# Tuning an antibody Fv against Cas2, swap by swap

A phenylalanine stands on one helix of the CRISPR-associated endoribonuclease Cas2, a greasy landmark in a site otherwise rich in charged side chains. The binder here is an antibody Fv modelled against that site. Nothing comes from experiment: the structures and the binding effects are all computed predictions.

Target sequence: MRVIVMFDLPVTTSKHMRTYRLFRKWLIETGFVMMQESIYSKIVLNPSAARFLIAQLKAREVNDGLIQALIITEKQFSSIEFIIGQIKSDTINDMRRLVII

Starting Fv: VH: DVQLQESGPSLVKPSQTLSLTCSVTGDSVTSRLYSWIRKFPGNRLEYMGYVDYDGDSYYNPSLKSRISITRDTSKNQYYLDLNSVTTEDTATYYCANGINKYWGQGTLVTVSA VL: DIVLTQSPATLSVTPGNSVSLSCRASQSVIDFLHWYQQKSHESPRLLIKYADTRESGIPSRFRGRGRGTRFRLSINSVETEDFGMYFCQQSNDPPLTFGGGTKLEIK

A model of the two together, with the target as the first chain:
């Protein structure tokens, strides 16, 4: 199963930009993998591990913007429809890979 | 503000079950993790376990066969049951919320014949 | 379990002097390392969260630093009210674990 984190954080001040960079760095360091800009996922062993991870997000107290989390099964994750584009196994390391706008 | 308060007996006999209540105000017991932590004589702290916001419990493996942590959402309380206690379970017991931002005042429980 | 090793076990200091307390983790806890003060007959009090962030109401003489496996708590110009036990705690992985503590006492 996976935890999906989706966020929209302000980037209008130097403090906002620092908060954004630190939050994103923290996600990567804790084992989240970027699915697309501002949407990250982490594989977890069971529902209790998922809820512990969400508790860690809540304890971080990022105070501006929006952060949402969703717990899904691997079956639900595998049913993601690609309307355009494809997942690449190495998307974390290629910041130029696209989101079609 | 969030406040936590432990209640229960201060003396328990060996082989009995230690039962404690934590009363929570200022937050819902369903909004985050709620934990039990104990401090032994000699200043060693042990994290015993938690009940999560979905009502499932995690137990420290060292206690797994003896511990139960449950909650009552209508009373905004959660509970510790520790079975088959010995004198080695003598400690100060704390309830704590989240990843330990708020703590109760602690209650000393002595296990003695 | 992630083991936290605090050193020294006891630290004697004259008020007005500065001290530094160590906490070492057996594996990386990133910045999920917190510092608590506990005085006699009181509950633990959160001082520093996430390695370097002071909790509201904590005096600026308390400073935390570190990341990964090595962490320090500094107390500049120790005051008489600062004597007591200091614990580090990690929240990276369950079970949450505490260090063995450092006793700060008057010299």
């Amino acid at each position: 199963m996976r935890v999906i984190v989706m966020f929209d954080l302000p980037v209008t001040t130097s403090k906002h930009m620092r908060t954004y960079r630190l939050f994103r760095k923290w996600l990567i360091e804790t084992g989240f993998v970027m699915m697309q800009e501002s949407i990250y996922s982490k594989i977890v062993l069971n529902p209790s591990a998922a809820r512990f991870l969400i508790a860690q997000l809540k304890a971080r107290e990022v105070n501006d913007g929006l952060i949402q989390a969703l717990i899904i099964t691997e079956k639900q994750f595998s049913s993601i429809e690609f309307i355009i584009g494809q997942i690449k196994s190495d998307t974390i390391n290629d910041m130029r890979r696209l989101v079609i706008i | 503000d969030v406040q936590l308060q432990e209640s229960g007996p201060s003396l328990v006999k060996p082989s009995q079950t230690l039962s404690l209540t934590c009363s929570v105000t200022g937050d819902s017991v369903t909004s985050r993790l709620y934990s039990w932590i104990r401090k032994f004589p000699g200043n060693r702290l042990e994290y015993m376990g938690y009940v999560d916001y979905d009502g499932d419990s995690y137990y420290n493996p060292s206690l797994k066969s003896r511990i139960s942590i449950t909650r009552d959402t209508s009373k905004n309380q959660y509970y510790l049951d520790l079975n088959s206690v010995t004198t080695e379970d003598t400690a100060t017991y704390y309830c704590a919320n989240g990843i330990n931002k708020y703590w109760g005042q602690g209650t000393l429980v002595t296990v003695s014949a | 379990d992630i083991v936290l090793t605090q050193s020294p076990a006891t630290l004697s200091v004259t008020p007005g002097n500065s001290v530094s307390l160590s906490c070492r983790a057996s594996q990386s806890v990133i910045d999920f390392l917190h510092w608590y003060q506990q005085k006699s007959h009181e509950s633990p009090r959160l001082l520093i969260k996430y390695a370097d962030t002071r909790e509201s109401g904590i005096p600026s003489r308390f400073r935390g630093r570190g990341r990964g496996t090595r962490f320090r708590l500094s107390i500049n110009s120790v005051e008489t009210e600062d004597f007591g036990m200091y614990f580090c705690q990690q929240s990276n992985d369950p079970p949450l674990t505490f260090g063995g503590g450092t006793k700060l006492e008057i010299k």

Numbering runs sequentially along each chain, with no antibody scheme applied. Binder residues carry a VH or VL prefix, and unprefixed ones belong to Cas2.

In the starting model, that phenylalanine, F52, is surrounded by VH L33, VH Y50, VL P94 and VL L96. Three CDR-H2 aspartates pair with R51, while the VL chain covers W26, E29, T30 and much of the stretch from Q56 to E61. Each mutant is built on the current lead and compared with it.

## 1. VL Y50R

After VL Y50R, the binder is predicted to gain affinity over the starting design. The CDR-L2 tyrosine hydrogen-bonds to the A59 backbone and rests against A59 and R60. Arginine keeps the hydrogen bond and the R60 packing, and adds a salt bridge to E61 in the target loop.

That new pairing plausibly outweighs placing another positive charge beside R60. Neighbors adjust too: VL F32 trades T30 for R60, VL K49 settles against E61, and VL R67 against K25. This mutant becomes the current lead.

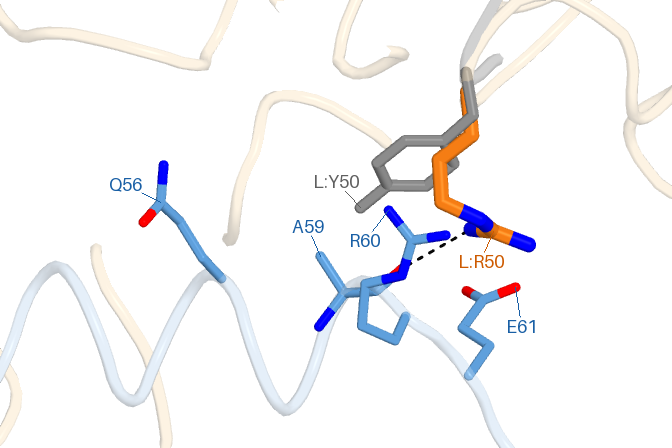
VL Y50R near target Q56, A59, R60 and E61, with the old side chain gray, the new one orange and target residues blue. These views use one predicted model apiece and draw its polar contacts as dashes; the description keeps to bonds found in a majority of the models.

## 2. VL F32E

The VL F32E swap enhances predicted affinity. In CDR-L1, the phenylalanine lies against W26, Q56, A59 and R60. Glutamate exchanges that broad packing for a hydrogen bond to W26 and a salt bridge to R60.

This spot apparently rewards polar partners for the indole and guanidinium groups. The gain comes despite setbacks at E61, which loses its VL R50 salt bridge and VL K49 packing and now has the like-charged VL E55 nearby. The swap joins VL Y50R in the current lead.

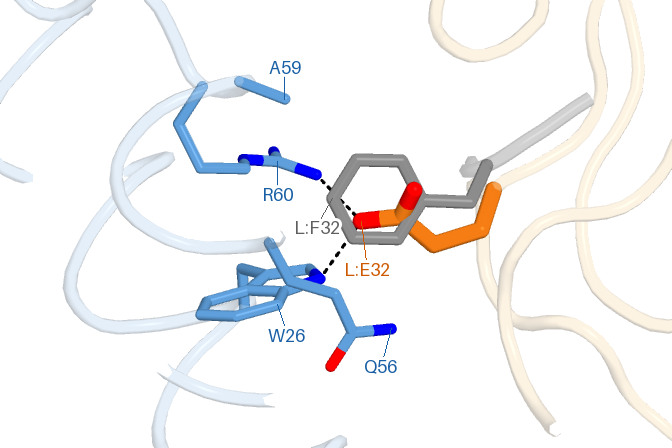
VL F32E with target W26, Q56, A59 and R60.

## 3. VL D31Y

The binder with VL D31Y underperforms the current lead by a wide margin in the prediction. The aspartate gives R60 another CDR-L1 salt bridge, whereas tyrosine drops it and leans on W26.

Packing also disappears between VH I99 and A59, VL I30 and T30, and VL R67 and K25. An aromatic contact seems poor compensation for a charge pair and a looser fit, so VL D31 stays.

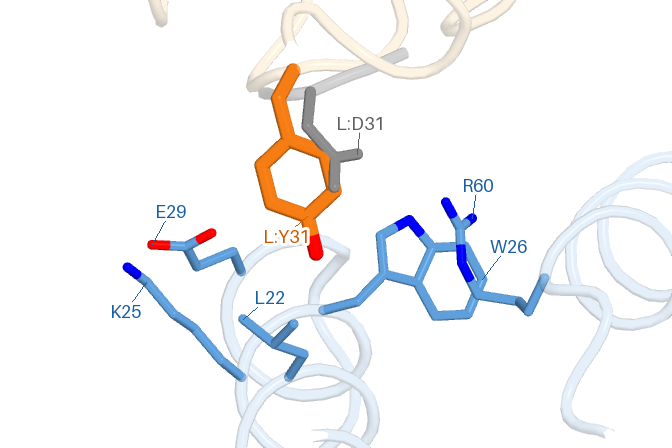
VL D31Y with target L22, K25, W26, E29 and R60.

## 4. VH D56Y, VL D31Q, VL R50G and VL N92A

Versus the current lead, the combination of VH D56Y, VL D31Q, VL R50G and VL N92A is predicted to bind far worse. VH Y56 still touches R51 but cannot form the aspartate's salt bridge. VL Q31 gives up the R60 salt bridge and only grazes E29.

VL G50 loses both the A59 hydrogen bond and the R60 packing. In CDR-L3, VL A92 loses the backbone hydrogen bond to Q56 and merely brushes that residue and F52. With four polar interactions gone together, no single swap can be blamed, and none is kept.

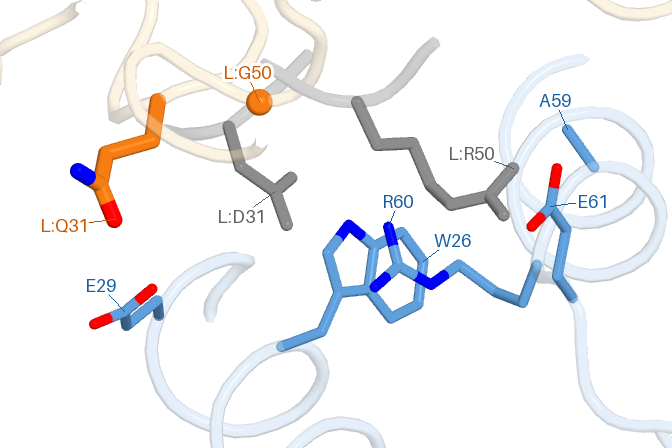
VL R50G and VL D31Q with target W26, E29, A59, R60 and E61.

## 5. VH Y53E

After VH Y53E, the model shows a loss in affinity relative to the current lead. This CDR-H2 tyrosine packs against R51 and I54. Glutamate stays on R51 and picks up a salt bridge to K58, but leaves I54.

Nearby, VH D52 loses its R51 salt bridge, VH D54 its R51 packing, and VH L33 its F52 contact. A charge here appears to unsettle more than it adds, and the tyrosine stays.

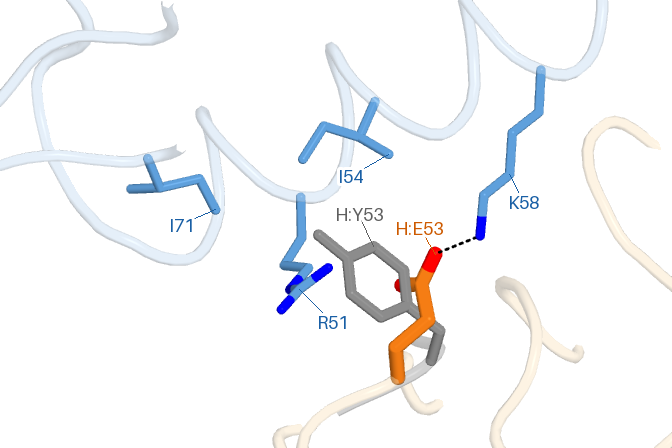
VH Y53E with target R51, I54, K58 and I71.

## 6. VH Y53K

The VH Y53K swap sharply reduces predicted affinity. Where tyrosine covers R51 and I54, lysine finds no lasting contact, and the Fv shifts on the target. VH L33 moves from F52 and A55 to E61, VH S31 loses its backbone hydrogen bond to K58, and VH D52 picks up K58.

A positive charge between R51 and K58 is a likely source of repulsion. The current lead is unchanged.

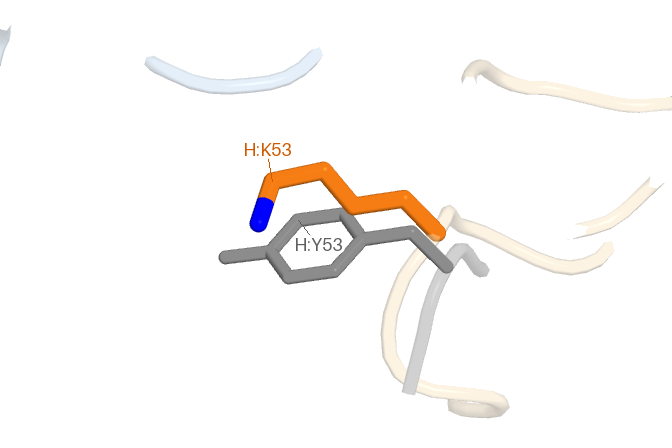
VH Y53K with the old binder laid onto the new pose, where no target residue is close enough to draw.

## 7. VH S31Y, VH L33P, VL E32D and VL L96F

The binder with VH S31Y, VH L33P, VL E32D and VL L96F falls far short of the current lead in predicted affinity. In the current lead, VH S31 makes a backbone hydrogen bond to K58, VH L33 and VL L96 flank F52, and VL E32 links W26 and R60.

The mutant cannot be placed reliably on Cas2, so there are no new contacts to interpret. Altering two sides of the F52 pocket could be responsible, but this mutant cannot separate the causes. All four swaps are dropped.

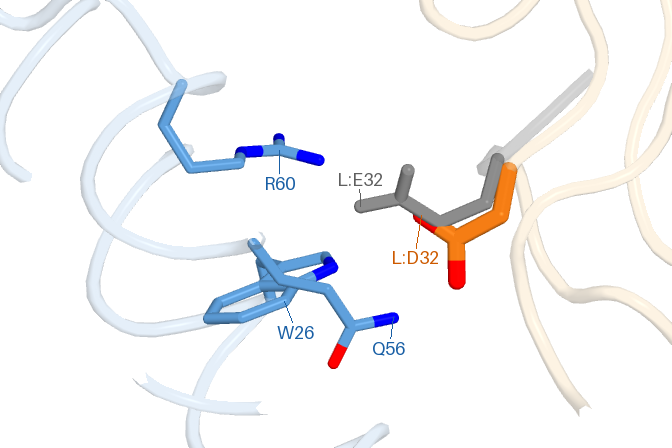
VL E32D with target W26, Q56 and R60, the mutant laid onto the earlier design's pose.

## 8. VL P94E

Versus the current lead, VL P94E is expected to bind much worse. The CDR-L3 proline packs against F52. Glutamate also reaches the ring, but VH L33 loses its hold on it.

The likely trouble is a carboxylate in a nonpolar pocket, perhaps compounded by losing proline's restraint on the loop. VL P94 stays.

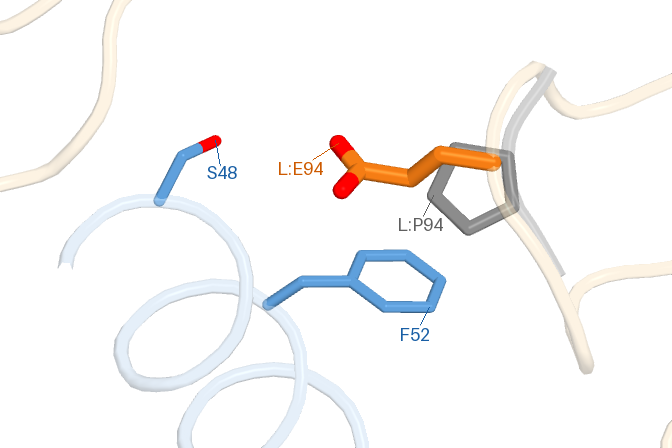
VL P94E with target S48 and F52.

## 9. VH L33P

After VH L33P alone, the binder shows a large predicted loss in affinity. The CDR-H1 leucine spans F52 and A55, while proline reaches only A55.

That removes one wall of the pocket and may also strain the backbone. The swap is rejected, and it could account for much of the loss in mutant 7.

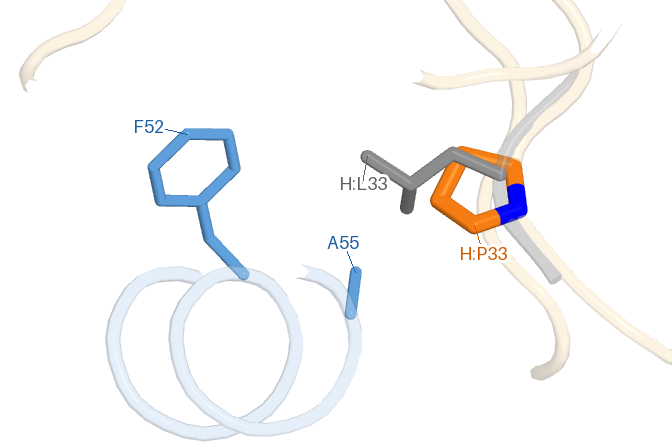
VH L33P with target F52 and A55.

## 10. VL S91P

The VL S91P swap greatly reduces modelled affinity. Serine at this CDR-L3 position makes a backbone hydrogen bond to Q56. Proline loses it and only skims Q56 and F52.

A backbone interaction depends on loop geometry, which proline's ring probably distorts. The serine stays.

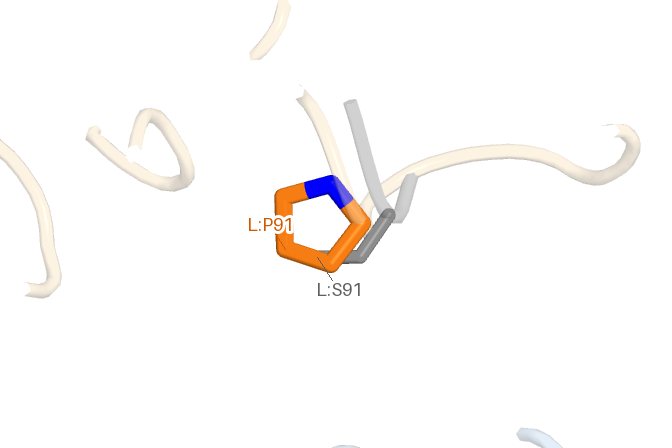
VL S91P, with no target residue close enough to draw.

## 11. VH L33V

The binder with VH L33V is predicted to underperform the current lead. Valine is hydrophobic but one carbon shorter than leucine, and it misses F52 and hardly reaches A55.

Reach therefore seems to matter. The loss is milder than with proline even though less contact remains, which suggests proline carries an extra backbone cost. VH L33 is retained.

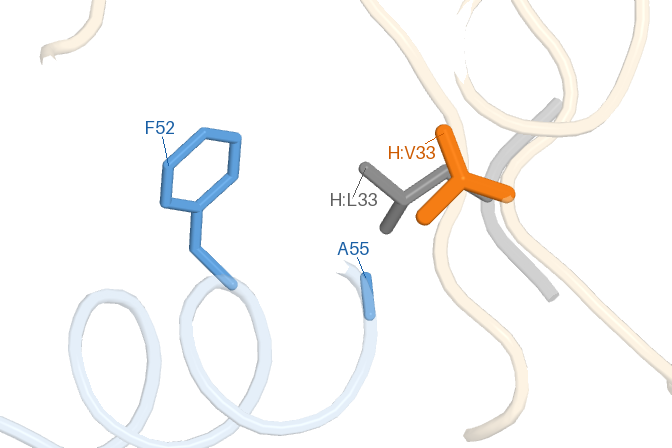
VH L33V with target F52 and A55.

## 12. VH Y50E

Versus the current lead, VH Y50E is computed to bind far worse. The CDR-H2 tyrosine packs against F52, and with glutamate there the model finds no dependable binding position.

New contacts therefore cannot explain the result, but it echoes VL P94E: the F52 pocket appears to resist acidic side chains. The swap is discarded.

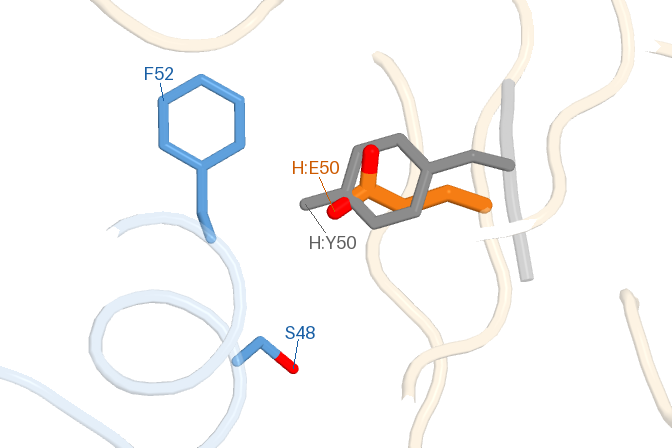
VH Y50E with target S48 and F52.

## 13. VH D56M

After VH D56M, the binder shows rough parity with the current lead in predicted affinity. Methionine keeps the aspartate's packing against R51 but gives up the salt bridge.

R51 also has VH D52 and VH D54 as partners, so the third charge may be dispensable. With no clear gain, the swap is not carried forward.

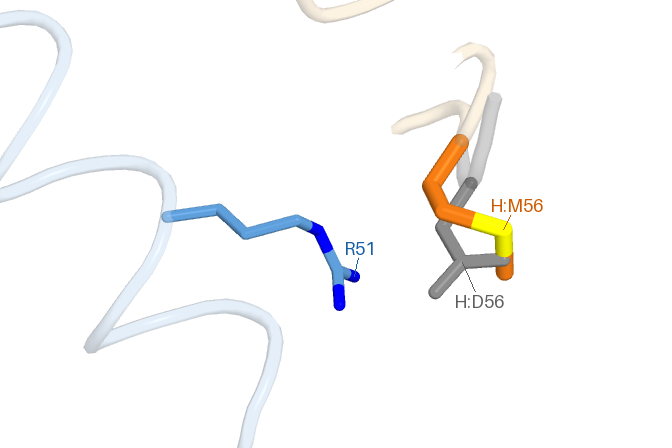
VH D56M with target R51.

## 14. VH Y53L

The VH Y53L swap is about neutral for predicted affinity. Leucine leaves the tyrosine's partners, R51 and I54, and packs against K58 instead.

Set beside the glutamate and lysine results, this suggests the position needs an uncharged, hydrophobic side chain more than it needs a ring. The current lead stands.

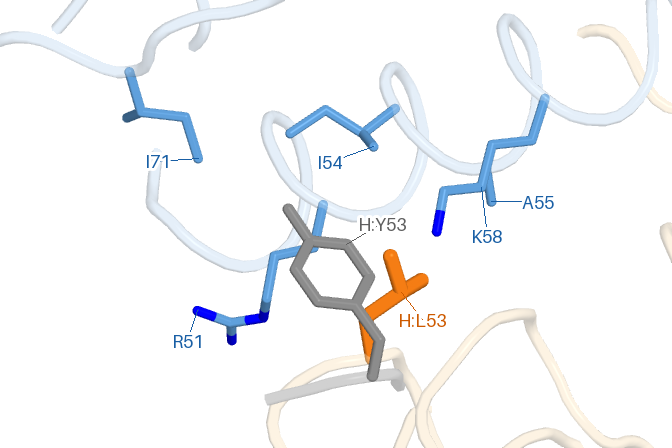
VH Y53L with target R51, I54, A55, K58 and I71.

## 15. VH Y53F, VH D54E, VL S91T and VL N92M

The binder with VH Y53F, VH D54E, VL S91T and VL N92M is predicted to outbind the current lead. VH F53 preserves the packing on R51 and I54 without the hydroxyl. VH E54 still touches R51, though that salt bridge is lost.

VL T91 and VL M92 both keep their backbone hydrogen bonds to Q56, and the methionine adds packing against T30. VL R50 also regains its E61 salt bridge. These two additions could explain the gain, but no swap is tested alone, so the credit is shared. All four are kept.

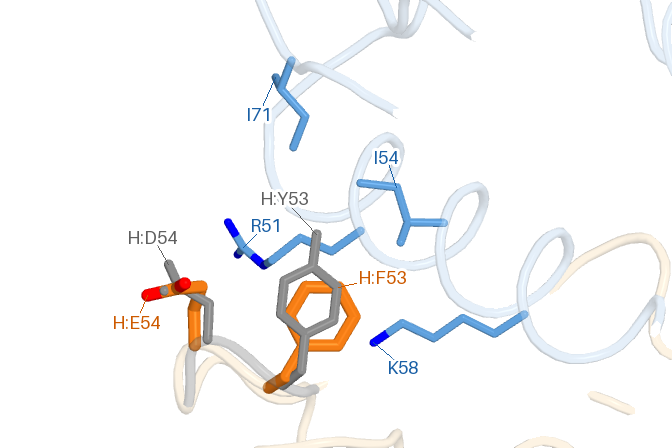
VH Y53F and VH D54E with target R51, I54, K58 and I71.

## The resulting design

Mutant 15 is the best overall, carrying VH Y53F and D54E with VL F32E, Y50R, S91T and N92M. Its interface is modelled confidently, and its predicted binding is far better than that of the starting Fv.

Final Fv: VH: DVQLQESGPSLVKPSQTLSLTCSVTGDSVTSRLYSWIRKFPGNRLEYMGYVDFEGDSYYNPSLKSRISITRDTSKNQYYLDLNSVTTEDTATYYCANGINKYWGQGTLVTVSA VL: DIVLTQSPATLSVTPGNSVSLSCRASQSVIDELHWYQQKSHESPRLLIKRADTRESGIPSRFRGRGRGTRFRLSINSVETEDFGMYFCQQTMDPPLTFGGGTKLEIK

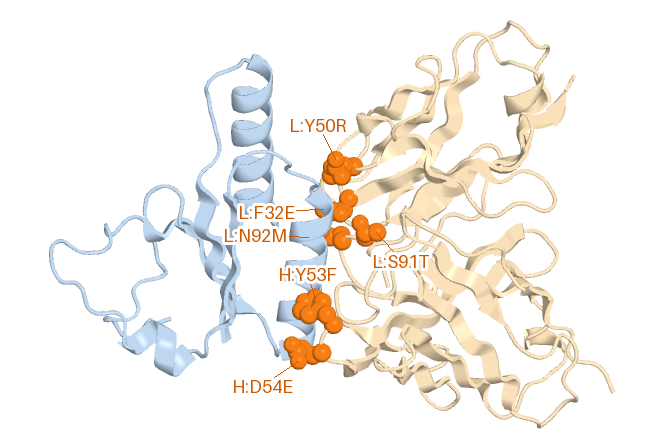
The whole final complex, with Cas2 pale blue, the Fv pale orange and side chains that differ from the start as orange spheres.

## What Cas2 wants from a binder

The predictions favor a snug, nonpolar pocket around F52, built from VH L33, VH Y50, VL P94 and VL L96. Avoid acids at VH 50 and VL 94, and valine or proline at VH 33. Next door, VH 53 does best uncharged and hydrophobic. R51 keeps acidic partners at VH 52 and VH 56, although it seems not to need all three original salt bridges.

On the VL side, the models favor acids at VL 31 and VL 32 facing R60, with VL E32 also hydrogen-bonding to W26. Arginine suits VL 50, where it holds the A59 backbone and can join VL K49 at E61. They also favor keeping the backbone hydrogen bonds from VL 91 and VL 92 to Q56. Threonine and methionine preserve them, while proline at VL 91 is one to avoid.